Tuning a nanobody against UPF0102 protein COY17_04185

The target was the bacterial UPF0102 protein COY17_04185, or possibly one domain of it. The site was mainly a helical face near its N-terminus, together with a neighboring loop and nearby strand residues.

Target sequence: MNSTETGRKAETAARVYLEMRGFKILEQNWRRPRCEIDIVASKDGILHFVEVKYRRHDDQGSGLDAITASKLKQMQRSAWFYVDEVKWRGEYVLSAVEIAGPDFVVMGFLENIF

Starting nanobody: QVQLVESGGGLVQAGGSLRLSCGASGTNLGDAFVGWYRQASGKQRELVASIISDRNTFYADSVKGRFTISRDNAKNTVYLQMNSLKPEDTAVYYCKAWDVTDDRLLEYWGQGTQVTVSS

Co-folded model of the target and the binder:
Amino acid sequence: MNSTETGRKAETAARVYLEMRGFKILEQNWRRPRCEIDIVASKDGILHFVEVKYRRHDDQGSGLDAITASKLKQMQRSAWFYVDEVKWRGEYVLSAVEIAGPDFVVMGFLENIF
Amino acid sequence: QVQLVESGGGLVQAGGSLRLSCGASGTNLGDAFVGWYRQASGKQRELVASIISDRNTFYADSVKGRFTISRDNAKNTVYLQMNSLKPEDTAVYYCKAWDVTDDRLLEYWGQGTQVTVSS
Repeated sequence: MNSTETGRKAETAARVYLEMRGFKILEQNWRRPRCEIDIVASKDGILHFVEVKYRRHDDQGSGLDAITASKLKQMQRSAWFYVDEVKWRGEYVLSAVEIAGPDFVVMGFLENIF
Repeated sequence: QVQLVESGGGLVQAGGSLRLSCGASGTNLGDAFVGWYRQASGKQRELVASIISDRNTFYADSVKGRFTISRDNAKNTVYLQMNSLKPEDTAVYYCKAWDVTDDRLLEYWGQGTQVTVSS
């Protein structure tokens, strides 16, 4: 399974998870020049810009602590671009889902990461 | 051309069971993620069960413990076993496949099968 196919599967598994958790999925793999968002979802009037992280080993522990300051800044820029494009006036947050292993198991979901 | 066809719906008394089937042509469900949705009259379609792999399935709280999703790759078919049915389970049930091998992120829907649970 190549890295592009793995990424697509991880993102889709994350969106299925979010939808089952009551999120409305607005975008998957949203891209603009210098901007990218893996999943845009909403729940209870709050917009979530979701980063999907995949690791091949589904052993114990979460890898969500590995979001760098550079990545966070890129996520914030992309979120601002999306909010402006769709004229969103409500609350929004950055979130992350960790997916692991050959069965694409959700290992963690962190809301409101900065 | 991808087609999904649901079957196995019908009228059943509360407390009864039904097994829905979703058969596919033009795609391999073993390579897809598959979900069952339902839509009651006047309501939005909701995801009630999904299968990512044989070892990774999800259920809505309203059906957890009563419904089981499974698949038989040799028959290219996904099942929804529905036990302990309640009148609030009455809906049209749809299967959906996510094509995770295509970068267009294509989704395929069946035509639906009616389940009616009488009290």

All structures and outcomes here were computed, with predictions judged at the interface, and nothing was measured. Numbering runs sequentially along each chain, without an antibody scheme. Mutations were always in the binder, and each round was compared with the parent sequence, meaning the best design up to then.

Round 1 was p.Arg55His/p.Tyr59His/p.Leu105Ala. In CDR2, Arg55 had formed a salt bridge with target Asp103 and Tyr59 had grazed target Met20, while CDR3 Leu105 lay against target Arg8 and Gln28. The complex was predicted to form less readily. His55 kept contact without the salt bridge, His59 lost touch, and Ala105 only brushed the target, so several small losses may have added up.

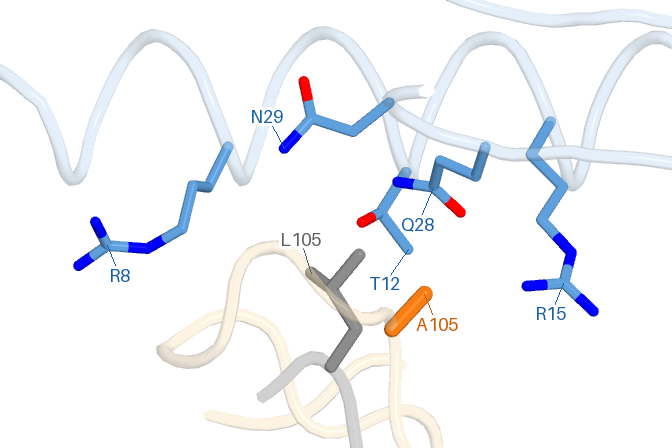
p.Leu105Ala near target Arg8, Arg15 and Gln28, with the old side chain gray, the new one orange and target residues blue. Each close-up shows one of several predicted models, with close polar atoms joined by dashes; the text counts only contacts that most of the models share.

Round 2 tried p.Thr101Val/p.Asp103Glu/p.Glu107Tyr in CDR3. Thr101 had hydrogen-bonded through its backbone to target Arg8, which the binder's own Asp103 grazed, and Glu107 had paired with target Arg15. The predicted outcome was a large loss of affinity, with no reliable binding pose. Removing the charge partner of Arg15 was a plausible cause, though it was not isolated.

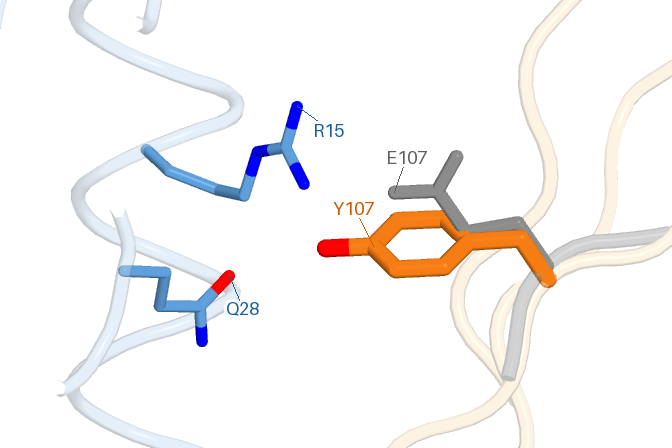
p.Glu107Tyr laid onto the parent's pose, beside target Arg15 and Gln28.

Round 3 brought p.Ile52Val/p.Thr101Ser/p.Asp103Thr. CDR2 Ile52 had rested on target Ala13 and Val16, with the other two at target Arg8. This variant was expected to bind much less strongly. Both CDR3 contacts survived, but Val52 left the helix and only skimmed the target loop. The shorter side chain may have left a hydrophobic gap.

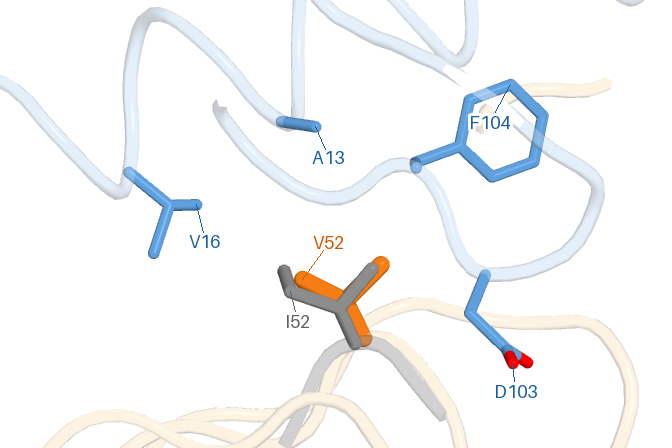
p.Ile52Val with target Ala13, Val16, Asp103 and Phe104.

Round 4 combined p.Ser53Asn/p.Val100Leu/p.Glu107Arg. CDR2 Ser53 had hydrogen-bonded to target Asp103, CDR3 Val100 had sat against target Arg8, Lys9 and Thr12, and Glu107 had paired with target Arg15. By the model's reckoning, this was a far weaker binder, and it could not be placed with confidence. An arginine facing Arg15 would probably be repelled, although either other mutation could have contributed.

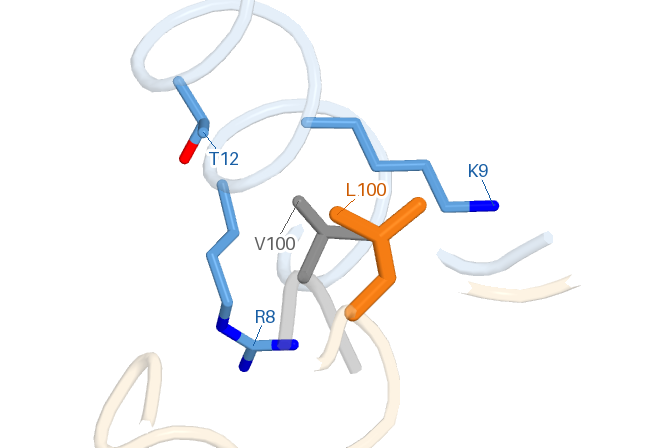
p.Val100Leu laid onto the parent's pose, beside target Arg8, Lys9 and Thr12.

Round 5 was p.Phe33Asp/p.Asp102Gln/p.Asp103Ser. CDR1 Phe33 had covered target Lys9, Thr12 and Ala13, while both aspartates lightly touched target Arg8. Predicted affinity went sharply down, and no trustworthy pose emerged. Burying a carboxylate in place of a ring could be costly, as could removing two acids near an arginine.

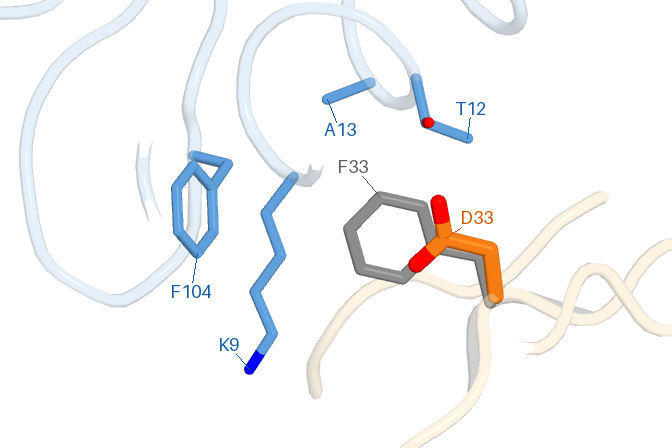
p.Phe33Asp laid onto the parent's pose, near target Lys9, Thr12, Ala13 and Phe104.

Round 6 tested p.Asn56Lys alone. This CDR2 asparagine had hydrogen-bonded to the backbone of target Asp103 and Phe104 and leaned on Val105. The modelled complex formed far less readily, with no dependable pose. A long, charged lysine probably could not reproduce such close backbone bonding.

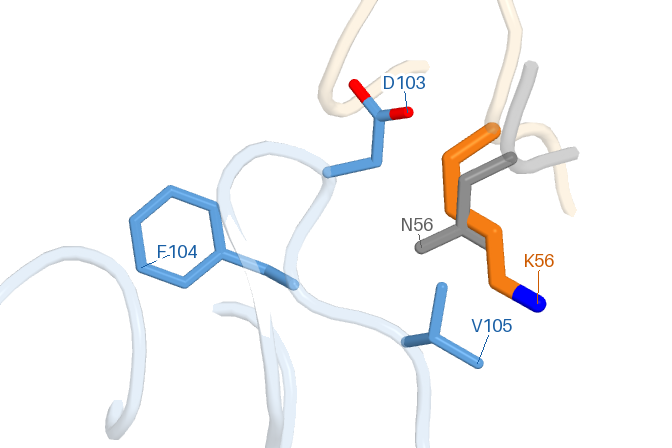
p.Asn56Lys with target Asp103, Phe104 and Val105.

Round 7 was p.Ser53Lys, replacing the serine that bonded to target Asp103. The prediction was a large loss of affinity, again without a credible pose. Although lysine complements aspartate in charge, it may have been too long for this spot, and target Lys9 lay nearby.

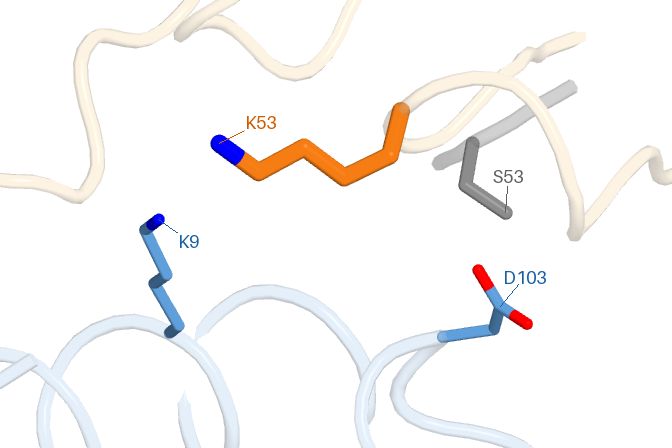
p.Ser53Lys laid onto the parent's pose, near target Lys9 and Asp103.

Round 8 introduced p.Ser50Arg/p.Arg55Lys/p.Leu105Asp. CDR2 Ser50 had grazed target Val16 and Met20, Arg55 had paired with target Asp103, and Leu105 had lain on target Arg8 and Gln28. The variant was computed to bind much less strongly, and its placement was uncertain. A bulky charge beside the hydrophobic patch was one suspect, and losing the leucine's packing was another.

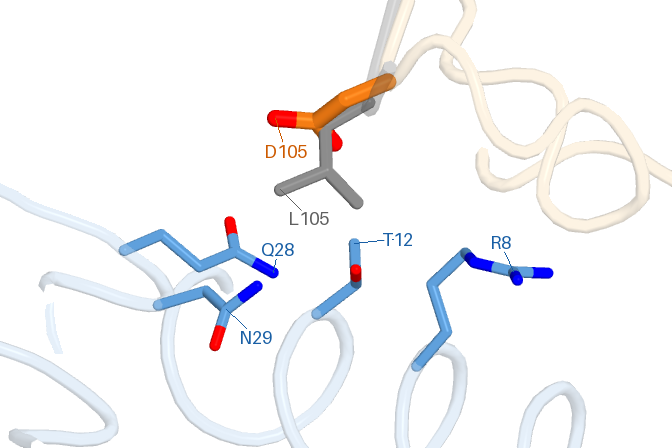
p.Leu105Asp laid onto the parent's pose, near target Arg8, Thr12 and Gln28.

Round 9 tested p.Lys96Gln, at a CDR3 lysine that sat close to the similarly charged target Arg15. The model rated it a far weaker binder than the parent sequence. Gln96 made no lasting contact, and packing was lost at binder Tyr37, Arg55 and Asn56. Relieving repulsion might have been expected to help, and the local contacts did not explain the result. Perhaps the lysine supported the shape of CDR3.

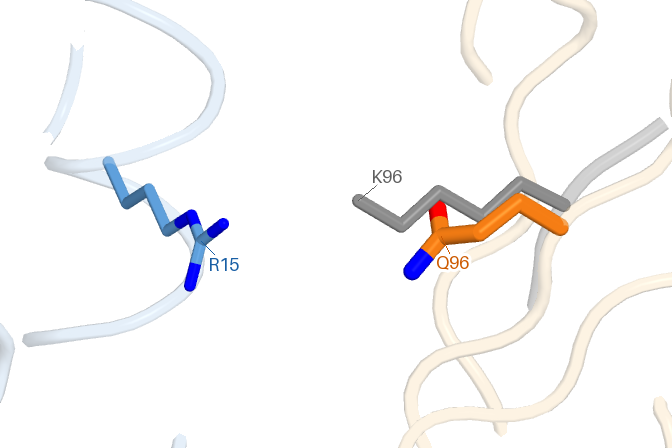
p.Lys96Gln beside target Arg15.

Round 10 was p.Ser53Thr, again at the hydrogen bond to target Asp103. Predicted affinity went up, and this variant became the parent sequence. Thr53 kept the same bond and packing, so the contacts alone did not explain the gain. Threonine retains a short reach and a hydroxyl, and its extra methyl may have steadied that group.

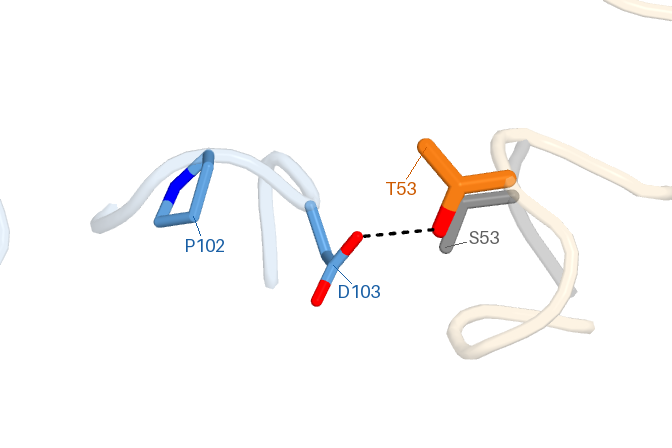
p.Ser53Thr with target Pro102 and Asp103.

Round 11 tried p.Arg55Val. In the new parent sequence, Arg55 rested on target Asp103 without a salt bridge. The complex was predicted to form about as readily, so the parent stayed. Val55 touched the same residue, suggesting that a positive charge was dispensable here.

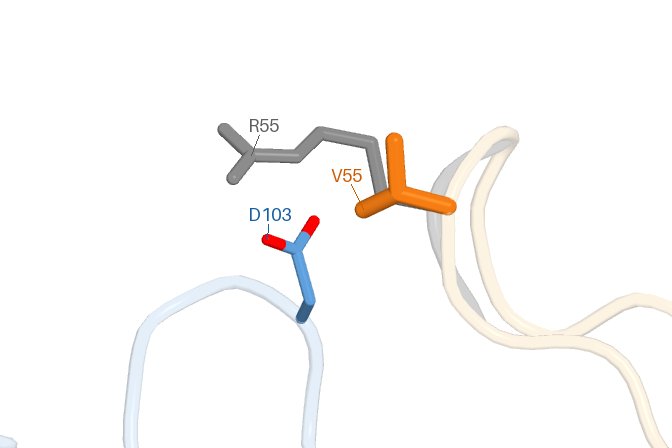
p.Arg55Val beside target Asp103.

Round 12 combined p.Arg55His/p.Trp98Gln/p.Val100Tyr. Arg55 had touched target Asp103, CDR3 Trp98 had covered target Thr12 and Val16, and Val100 had met target Arg8, Lys9 and Thr12. The computed outcome was a loss of affinity. Tyr100 made new hydrogen bonds and reached target Glu5, but Gln98 let go of Val16, His55 was barely in contact, and binder Thr101 lost its bond to Arg8. The new polar contacts apparently did not make up for those losses.

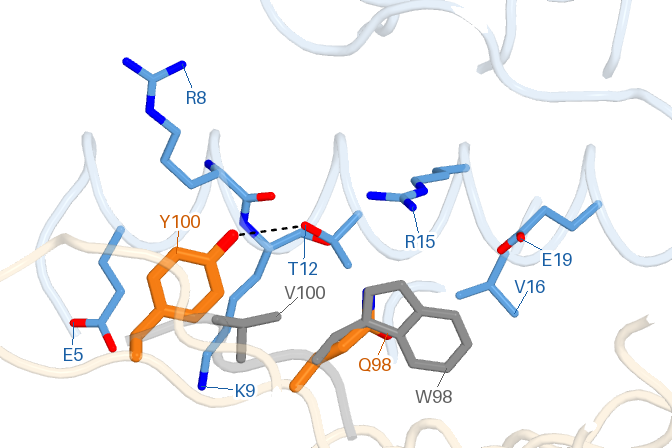
p.Val100Tyr and p.Trp98Gln with target Glu5, Arg8, Lys9, Thr12 and Val16.

Round 13 was p.Ser50Pro/p.Asn56Ser/p.Phe58His, all in CDR2. Ser50 had grazed target Val16 and Met20, Asn56 had bonded to the target loop's backbone, and Phe58 had covered target Val16, Tyr17 and Met20. The variant was expected to bind about as strongly and was not kept. His58 lost contact, but Pro50 settled onto Val16 and Met20, perhaps compensating. Ser56 still bonded to the backbone of target Asp103, consistent with a small polar residue sufficing.

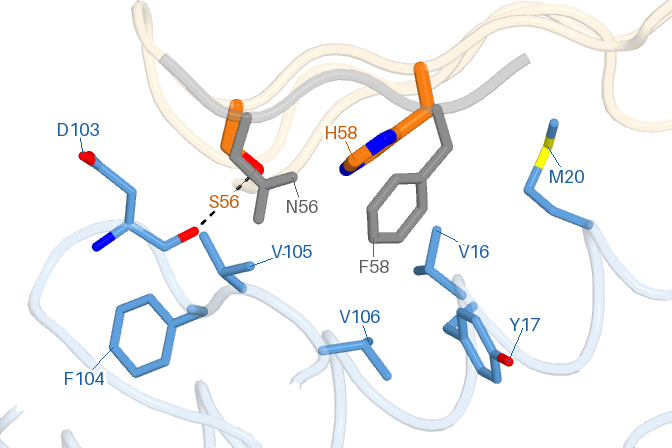
p.Asn56Ser and p.Phe58His with target Val16, Tyr17, Met20, Asp103 and Phe104.

Round 14 brought p.Phe58Asn/p.Asp99Glu/p.Val100Ile. Phe58 had covered that same patch, CDR3 Asp99 had no steady partner, and Val100 had met target Arg8, Lys9 and Thr12. By the model's reckoning, this was a stronger binder, and it became the parent sequence. Asn58 only brushed Met20 and Glu99 stayed free, while Ile100 lay against Arg8, Lys9 and Thr12. Binder Asp102 gained hydrogen bonds to target Asn2 and Arg8 and contact with Glu5. CDR3 may have seated better, though no single mutation could be credited.

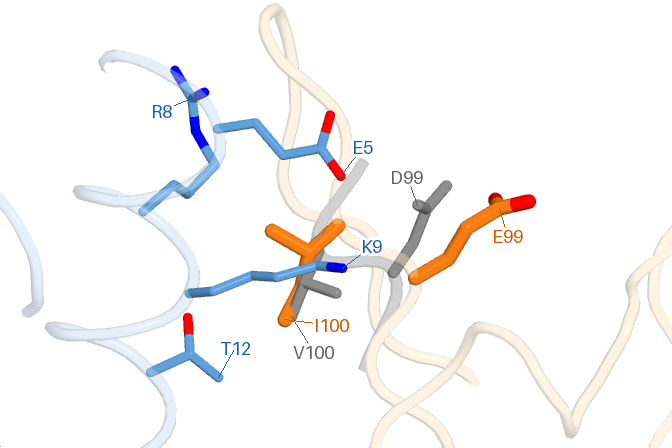
p.Val100Ile and p.Asp99Glu near target Glu5, Arg8, Lys9 and Thr12.

Round 15 tested p.Asp103Glu, where the binder's aspartate had grazed target Arg8. Predicted affinity was essentially flat, and the parent stayed. Glu103 made the same light contact, suggesting that this mutation had not driven the loss in round 2.

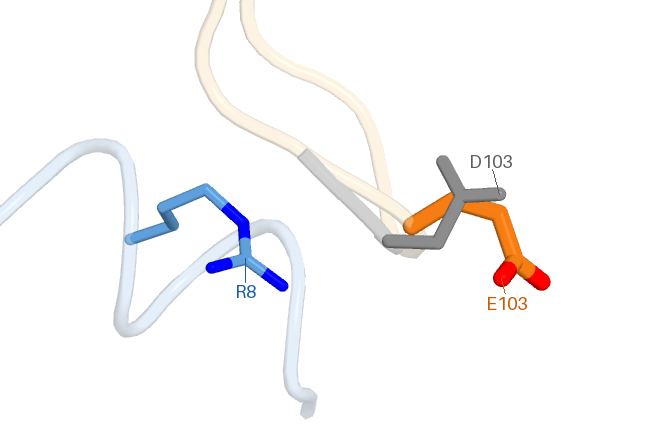
p.Asp103Glu beside target Arg8.

Round 16 was p.Ile100Lys, replacing the isoleucine on target Arg8, Lys9 and Thr12. The complex was predicted to form less readily. Lys100 touched target Glu5 and Arg8 but left Lys9 and Thr12, and binder Thr101 and Asp102 lost their bonds to Arg8 and Asn2, respectively. A positive charge among basic residues probably unsettled the loop.

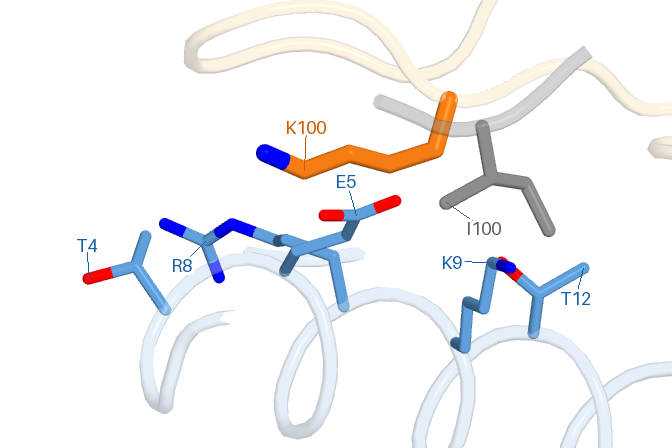
p.Ile100Lys with target Glu5, Arg8, Lys9 and Thr12.

The best design was the round 14 variant, carrying p.Ser53Thr/p.Phe58Asn/p.Asp99Glu/p.Val100Ile. It was predicted to bind far better than the starting nanobody, with a confidently modelled interface.

Its sequence: QVQLVESGGGLVQAGGSLRLSCGASGTNLGDAFVGWYRQASGKQRELVASIITDRNTNYADSVKGRFTISRDNAKNTVYLQMNSLKPEDTAVYYCKAWEITDDRLLEYWGQGTQVTVSS

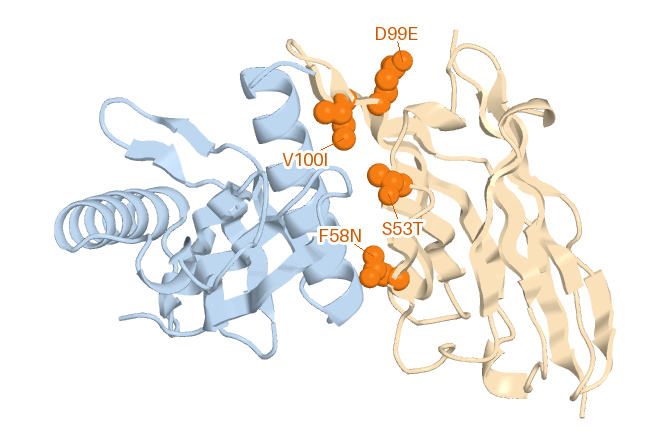
The whole final complex, with the target pale blue, the binder pale orange and side chains that differ from the start as orange spheres.

Overall, the predictions favored hydrophobic cover along the target helix from Lys9 to Val16, supplied by binder Phe33, Ile52, Trp98 and a branched aliphatic residue at 100, isoleucine in the best design. Framework Leu47 and Tyr37 continued that surface toward target Glu19 and Met20, with Tyr37 hydrogen-bonding to Glu19. The target loop around Asp103 suited short polar side chains, threonine at binder position 53 and asparagine or possibly serine at 56. Binder Asp102 reached the target's N-terminal end and Glu107 paired with target Arg15, although neither was tested alone. Binder position 55 tolerated valine, 103 took either acid, and 58 did not need its ring when other mutations came with it. The predictions argued against lysine at 53, 56 or 100, and against trading Lys96 for glutamine merely because it sat near a like charge.